Engineer: The target is a class I SAM-dependent methyltransferase from Eubacteriales, an enzyme of the family that transfers methyl groups from S-adenosylmethionine. The site mixes greasy side chains (leucine, methionine, proline, tryptophan, phenylalanine) with scattered acids, arginines and exposed backbone. A binder must bury the greasy part without stranding the polar part. Here are the two chains.

Target sequence: MDLGCGESGYSRELSKRNAAVTAIDCSENSIAYSAKQAEVNGLQIQHYIRNSNDLYGIKNNTFDIVLCSMMLMDCEDFVGTIKEVVRVLKPSGKLFASVLHPCFDGNHDHGIVRQGVGINREVVVKNYFQPTEWEALLPNGTTSVIWRHRTIEDYVKTFIKSGLTIVDINEPRPTKEQAQISTTIAWLQKIPLFLFWELKK
Starting binder, the first parent sequence: MRRFDPEDLKNTLAGRVMFAFFQLVSEGDPSNLRDLSREELRDEFEVFVSVFFPPEQADDLFELFLEFIPEYYS

Structure prediction before any mutation:
Amino acid sequence: MDLGCGESGYSRELSKRNAAVTAIDCSENSIAYSAKQAEVNGLQIQHYIRNSNDLYGIKNNTFDIVLCSMMLMDCEDFVGTIKEVVRVLKPSGKLFASVLHPCFDGNHDHGIVRQGVGINREVVVKNYFQPTEWEALLPNGTTSVIWRHRTIEDYVKTFIKSGLTIVDINEPRPTKEQAQISTTIAWLQKIPLFLFWELKK
Amino acid sequence: MRRFDPEDLKNTLAGRVMFAFFQLVSEGDPSNLRDLSREELRDEFEVFVSVFFPPEQADDLFELFLEFIPEYYS
């Protein structure tokens, strides 16, 4: 299941690799686009328009794998979302999730300040324990999303209380070869931007 | 093929990654991109999106990202 799938690029790629795929998003327009793209490509993808905390009509213990790629920080009802994920996972089913790294999420006005230049740039973290929301903009200056800061503790306690076991975490960073592209990319070997979770029901 | 409307992009994985990339390279201010050539920006963008996307999608995603940048890159 690809939860919060948007236009469903992941769902189409998985279906081309012979996975049985269900794509879910709250946006009717995104689901309509995804369904059209699946039809044009001759792919068999099941689509639902649902809130992530209310997957009505989807049975318990249905999926081997659930993906939550860069969507959990969008969720107003994070706990309710994880409860629905656990409900629809099969016993021993897996959740793979990615989020903005809670230690380094936010912007100048909301949580972090970047100081200095080049490879020696430093990050100052402010108010880590305050639950905050912040607006992330596209470069056009008008399109935005609301992202929500949650602590590592908020994530871990929610996963454990919902009956998930933490199998692994990953903090992806550029390779040594990629770091040679620029001082910005080299700096990302020191400061993680993303946190990946592998969890099991 | 029509690319996503800006408002629909915010609900996609590609859009969420582009928001994160823009915050990284500009701190939310498009004028801070002036110090990078288009090629330099593309090379950084490719590394960044490789966390989530296979390398064959990088060019299409970069062209989509450029549609939202002020005219000095278009």

Analyst: Structures and rankings here are both computed, not measured, so whether any of these designs really binds is unknown. Each contact I describe is a modelled one.

Engineer: Start with helix 4 of the binder. What does the mutation E44H do?

Analyst: It ranks about level with the parent sequence, which stays as it is. The binder's E44 hydrogen-bonds to target S182 and packs against S182 and I185. H44 keeps the hydrogen bond and rests on I181 and I185. Both side chains are polar enough to serve S182, which probably explains the tie.

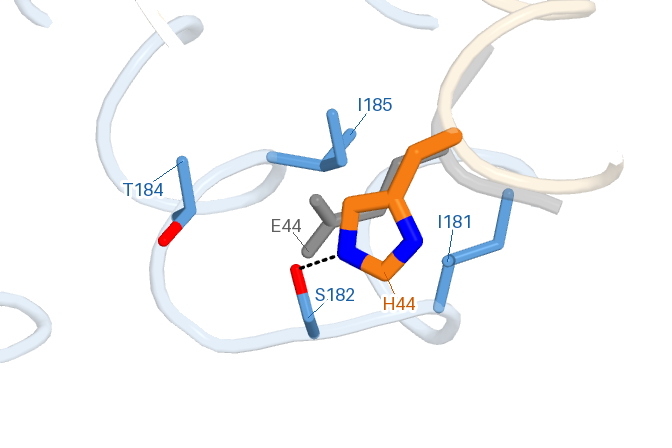
Close-up of E44H, with the old side chain in gray, the new one in orange and target residues I181, S182, T184 and I185 in blue. These views use one predicted model apiece and draw its polar contacts as dashes; some don't hold up in repeat predictions, and the text doesn't count them.

Engineer: Next, F4Y/D8P/F48N, which touches the N-terminal loop, helix 1 and helix 4 together. How does it fare?

Analyst: This triple ranks worse, and the parent sequence is kept. Binder F4 loses its packing on target E7 and Y33 when it becomes tyrosine, and P8 no longer reaches N29. In helix 4, F48 packs on L193 and F194, while N48 makes only glancing contact there. A polar asparagine is a likely poor match for that greasy patch, but the trial can't separate the three mutations.

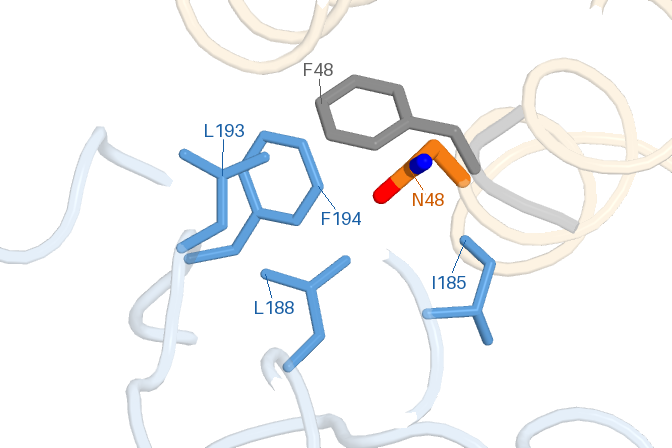
Close-up of F48N beside target residues I185, L188, L193 and F194.

Engineer: And D8Q alone, in helix 1?

Analyst: No real change in rank, so the parent sequence stands. D8 packs on target N29; Q8 just grazes N29 and S30. Little is lost overall, which suggests that this contact carries little weight.

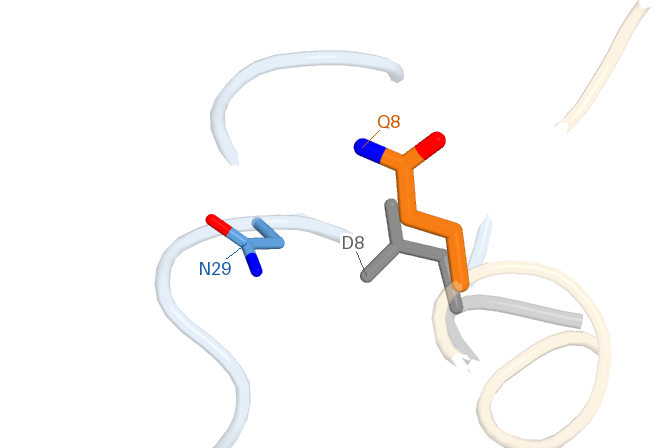
Close-up of D8Q beside target residue N29.

Engineer: Now helix 2, with F19I. Does a smaller greasy side chain suit the site?

Analyst: It ranks better, so F19I is carried forward. F19 spreads over target A136, L137, L138, T143, S144, V145 and W147. I19 gives up T143 and S144 but holds the other five. Meanwhile the binder's K10 picks up packing on L138 and T143, and F68 loses L138. Isoleucine probably suits this pocket because it stays greasy while taking less room.

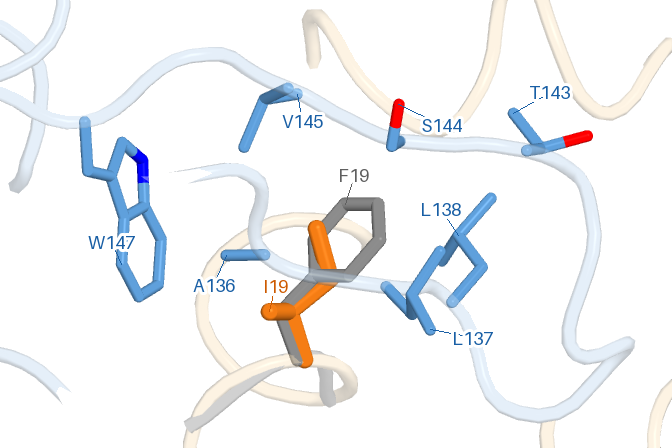
Close-up of F19I beside target residues A136, L137, L138, T143, S144, V145 and W147.

Engineer: On that new parent sequence, R16K swaps one positive side chain for another in helix 2. What follows?

Analyst: R16K ranks better and is kept alongside F19I. Both side chains form a salt bridge with target D74, hydrogen-bond to the backbone of M70 and pack on M70 and W147. K16 drops only the packing on M71. The shared positive charge explains why the site tolerates lysine; the contacts don't show why it should outrank arginine.

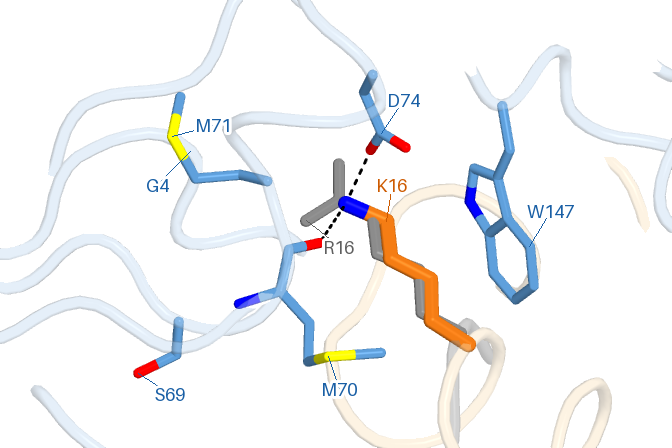
Close-up of R16K beside target residues G4, S69, M70, M71, D74 and W147.

Engineer: K10W/T12K/E44F puts two aromatics and a lysine into the parent sequence at once. The outcome?

Analyst: It ranks far worse and is dropped. The binder's K10 packs on target L138, T143 and V145 and hydrogen-bonds to the backbone of S144; W10 keeps only T143, by packing and a hydrogen bond. K12 packs on G6 and E7 just as T12 does. F44 gains T184 and L188 but loses the hydrogen bond to S182. Trading polar partners for bulk is a plausible cause, though the blame can't be divided among the three.

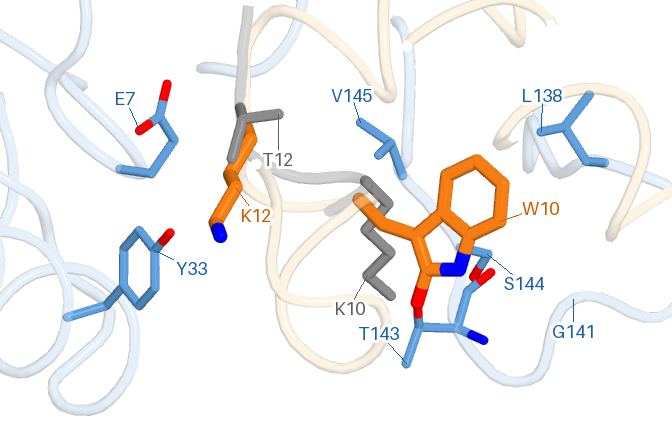
Close-up of K10W and T12K beside target residues E7, Y33, L138, G141, T143, S144 and V145.

Engineer: F4Q/K10R/F22I keeps a positive charge at position 10. Does the combination hold up?

Analyst: It ranks worse, and the parent sequence remains. Neither F4 nor Q4 has a lasting contact in this background, and I22 packs on target P139 as F22 does. The clearest difference is at position 10, where R10 packs on S144 alone, without K10's other contacts or its hydrogen bond. That hints that charge isn't all K10 provides, but the three mutations came together.

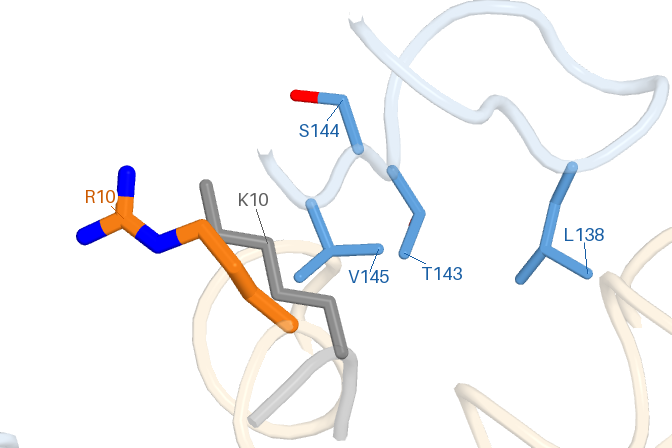
Close-up of K10R beside target residues L138, T143, S144 and V145.

Engineer: K16M/L24R/I69M changes two helix 2 positions and the C-terminal loop. What do the predictions say?

Analyst: Far worse in rank, so none of it is kept. M16 still packs on target M70, D74 and W147, but it has no charge for the salt bridge and loses the hydrogen bond to M70's backbone. R24 still packs on W187, L188 and L193, yet now sits near R114, another positive charge. M69 packs on P139 as I69 does. Losing one charge pair and creating a repulsion probably both hurt, in shares this trial can't reveal.

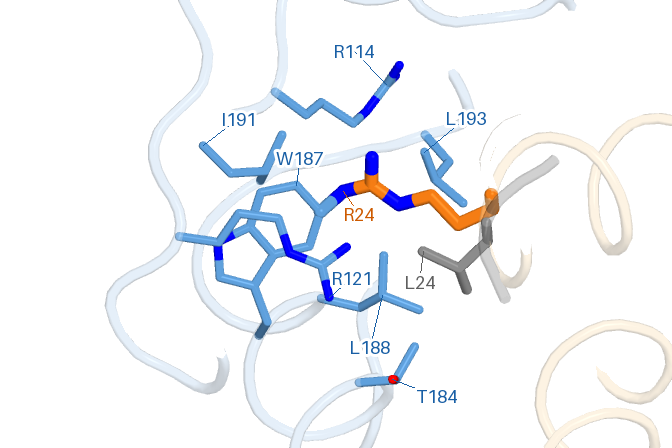
Close-up of L24R beside target residues R114, R121, T184, W187, L188, I191 and L193.

Engineer: What about F22Y alone, in helix 2?

Analyst: It ranks about the same, and the parent sequence is unchanged. Both F22 and Y22 pack on target P139. Tyrosine keeps the aromatic ring, which is likely what matters to that proline.

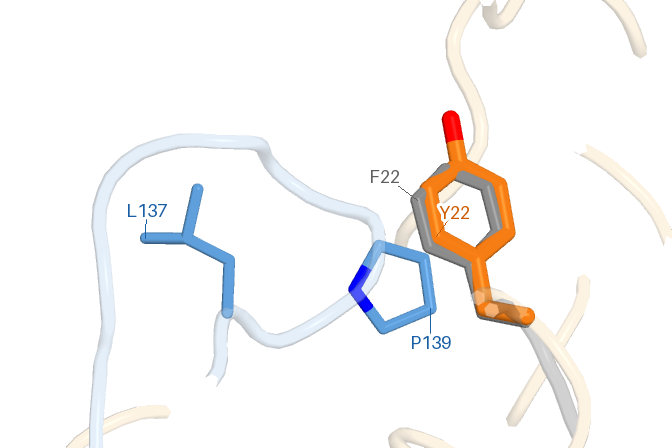
Close-up of F22Y beside target residues L137 and P139.

Engineer: Then K10V/K16L/F22Y, which replaces two lysines with greasy side chains?

Analyst: This one ranks worse and goes no further. V10 still packs on target L138 and T143 but lacks K10's hydrogen bond to the backbone of S144. L16 packs on M70, V145 and W147 without the salt bridge to D74. Since F22Y alone is neutral, the lysine replacements are the likelier cause, singly or together: leucine and valine can't answer an acid or bare backbone.

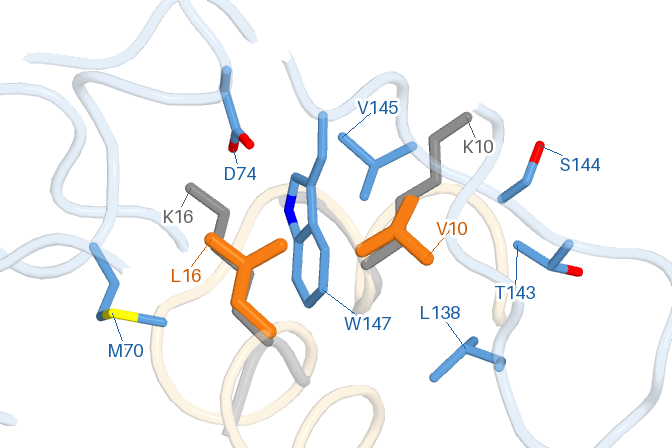
Close-up of K16L and K10V beside target residues M70, D74, L138, T143, S144, V145 and W147.

Engineer: F4V/A20V/F22Y puts F22Y in different company. Where does it land?

Analyst: It ranks better, and all three mutations join the parent sequence. Binder V4, like F4, has no stable contact, and Y22 stays on target P139. A20 packs on F194; V20 reaches both F194 and W147. That extra greasy contact makes A20V the likeliest source of the gain, but no trial tests it alone.

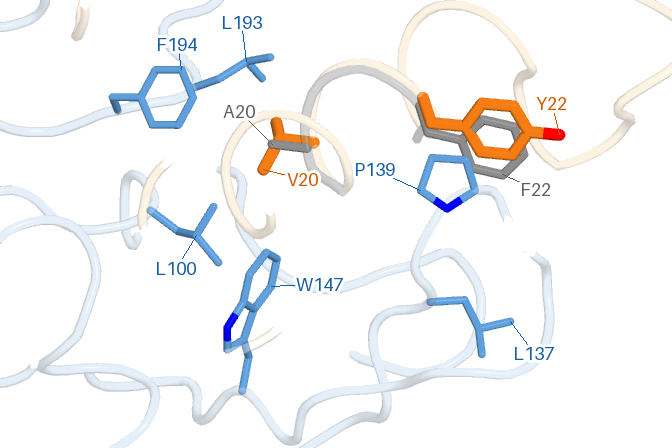
Close-up of A20V and F22Y beside target residues L100, L137, P139, W147, L193 and F194.

Engineer: Back to helix 1: D8V, on this updated parent sequence?

Analyst: The rank is about the same, so D8 stays. D8 only brushes target N29 and S30, while V8 packs on N29 and Y33. Even so, the added contact brings no predicted advantage, in keeping with a position at the edge of what matters.

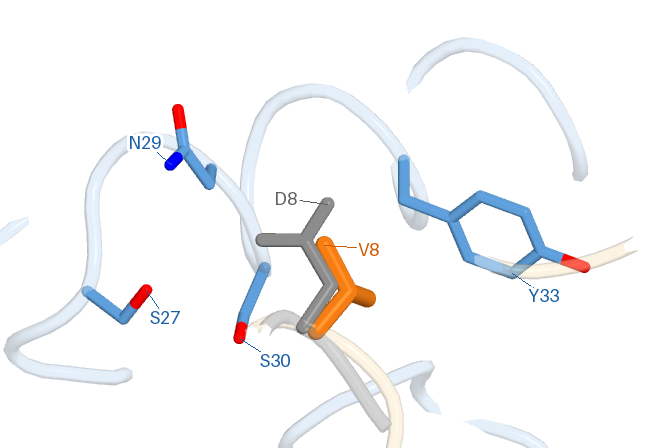
Close-up of D8V beside target residues S27, N29, S30 and Y33.

Engineer: G15V adds a branched side chain in helix 2. Is there room for it?

Analyst: Apparently not: it ranks far worse, and G15 is retained. Neither G15 nor V15 does more than skim the target, at L138 and, for valine, T143. The losses fall on neighbors: P6 leaves T143, and K10 gives up L138 and its hydrogen bond to S144's backbone. Added bulk may be disturbing them, though these contacts alone hardly account for so large a drop.

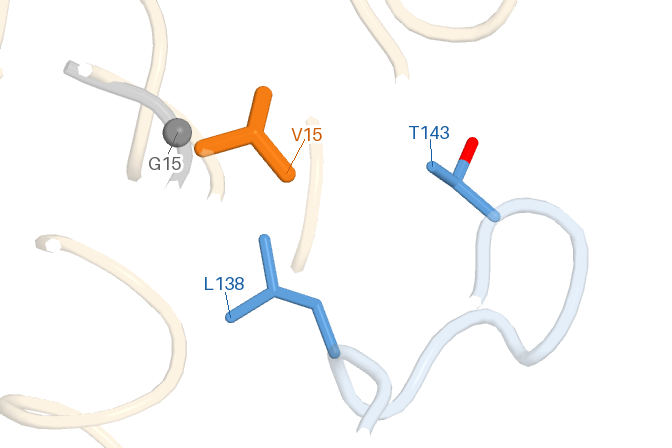
Close-up of G15V beside target residues L138 and T143.

Engineer: V51P places a proline within helix 4. Does that matter?

Analyst: It ranks about the same, and V51 stays. Both V51 and P51 pack on target P172 and F196. Similar greasy contact fits the tie, though proline often disrupts helices, so the neutral result deserves caution.

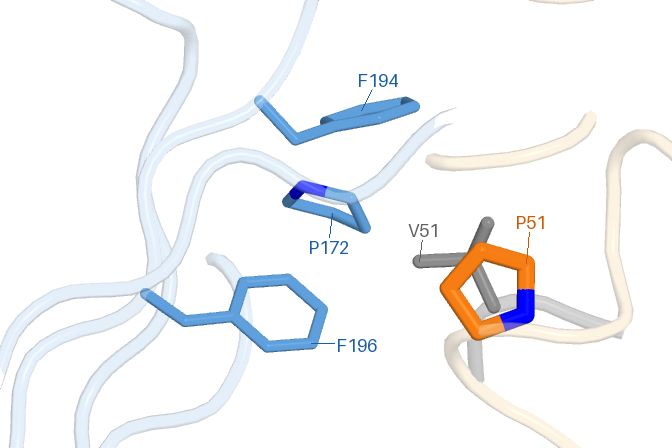
Close-up of V51P beside target residues P172, F194 and F196.

Engineer: And P6L/D8P/E27M, covering helix 1 and a loop?

Analyst: The triple ranks worse, leaving the parent sequence intact. P6 packs on target T143, but L6 only skims N140. P8 loses D8's faint touch on N29 and S30. E27 forms a salt bridge with R121; M27 packs on R114, Q115 and R121 but has no charge to pair with the arginine. That loss is a reasonable suspect, not an isolated cause.

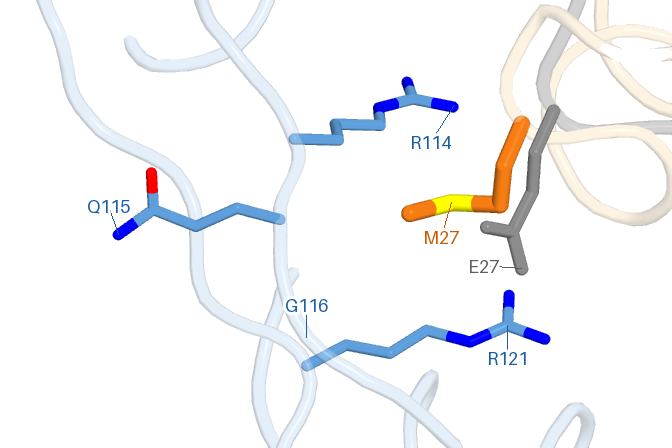
Close-up of E27M beside target residues R114, Q115, G116 and R121.

Engineer: Which sequence do the predictions favor overall?

Analyst: The one carrying F4V, R16K, F19I, A20V and F22Y, which ranks far better than the starting design.

Final binder: MRRVDPEDLKNTLAGKVMIVFYQLVSEGDPSNLRDLSREELRDEFEVFVSVFFPPEQADDLFELFLEFIPEYYS

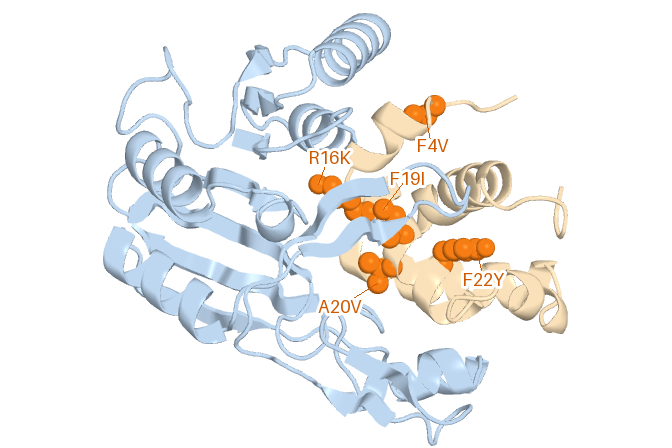
The whole final complex, with the target in pale blue, the binder in pale orange and the side chains that differ from the start as orange spheres.

Engineer: So what does this target want from a binder?

Analyst: The predictions favor a greasy core with charges at a few exact points. In helix 2, position 19 wants a greasy side chain, with isoleucine ahead of phenylalanine against target L137, L138 and W147. Valine at 20 probably helps by reaching W147 and F194. Position 22 accepts phenylalanine or tyrosine on P139.

Position 16 wants a positive charge for D74, with lysine ahead of arginine; both greasy replacements sit in losing combinations. K10 looks worth keeping, since tryptophan, arginine and valine all appear in losing sets, though never alone. E27, facing R121, also looks useful on thinner evidence.

In helix 4, position 44 takes glutamate or histidine, both able to hydrogen-bond to S182, while phenylalanine appears only in a failed set. F48 should probably stay greasy, and position 51 tolerates valine or proline. Position 8 is permissive toward glutamine and valine; proline there occurs only in losing triples.

What to avoid is clearest at G15, where valine alone costs a great deal. An arginine at 24, near the target's own R114, also looks unwise, though it was only tried in company.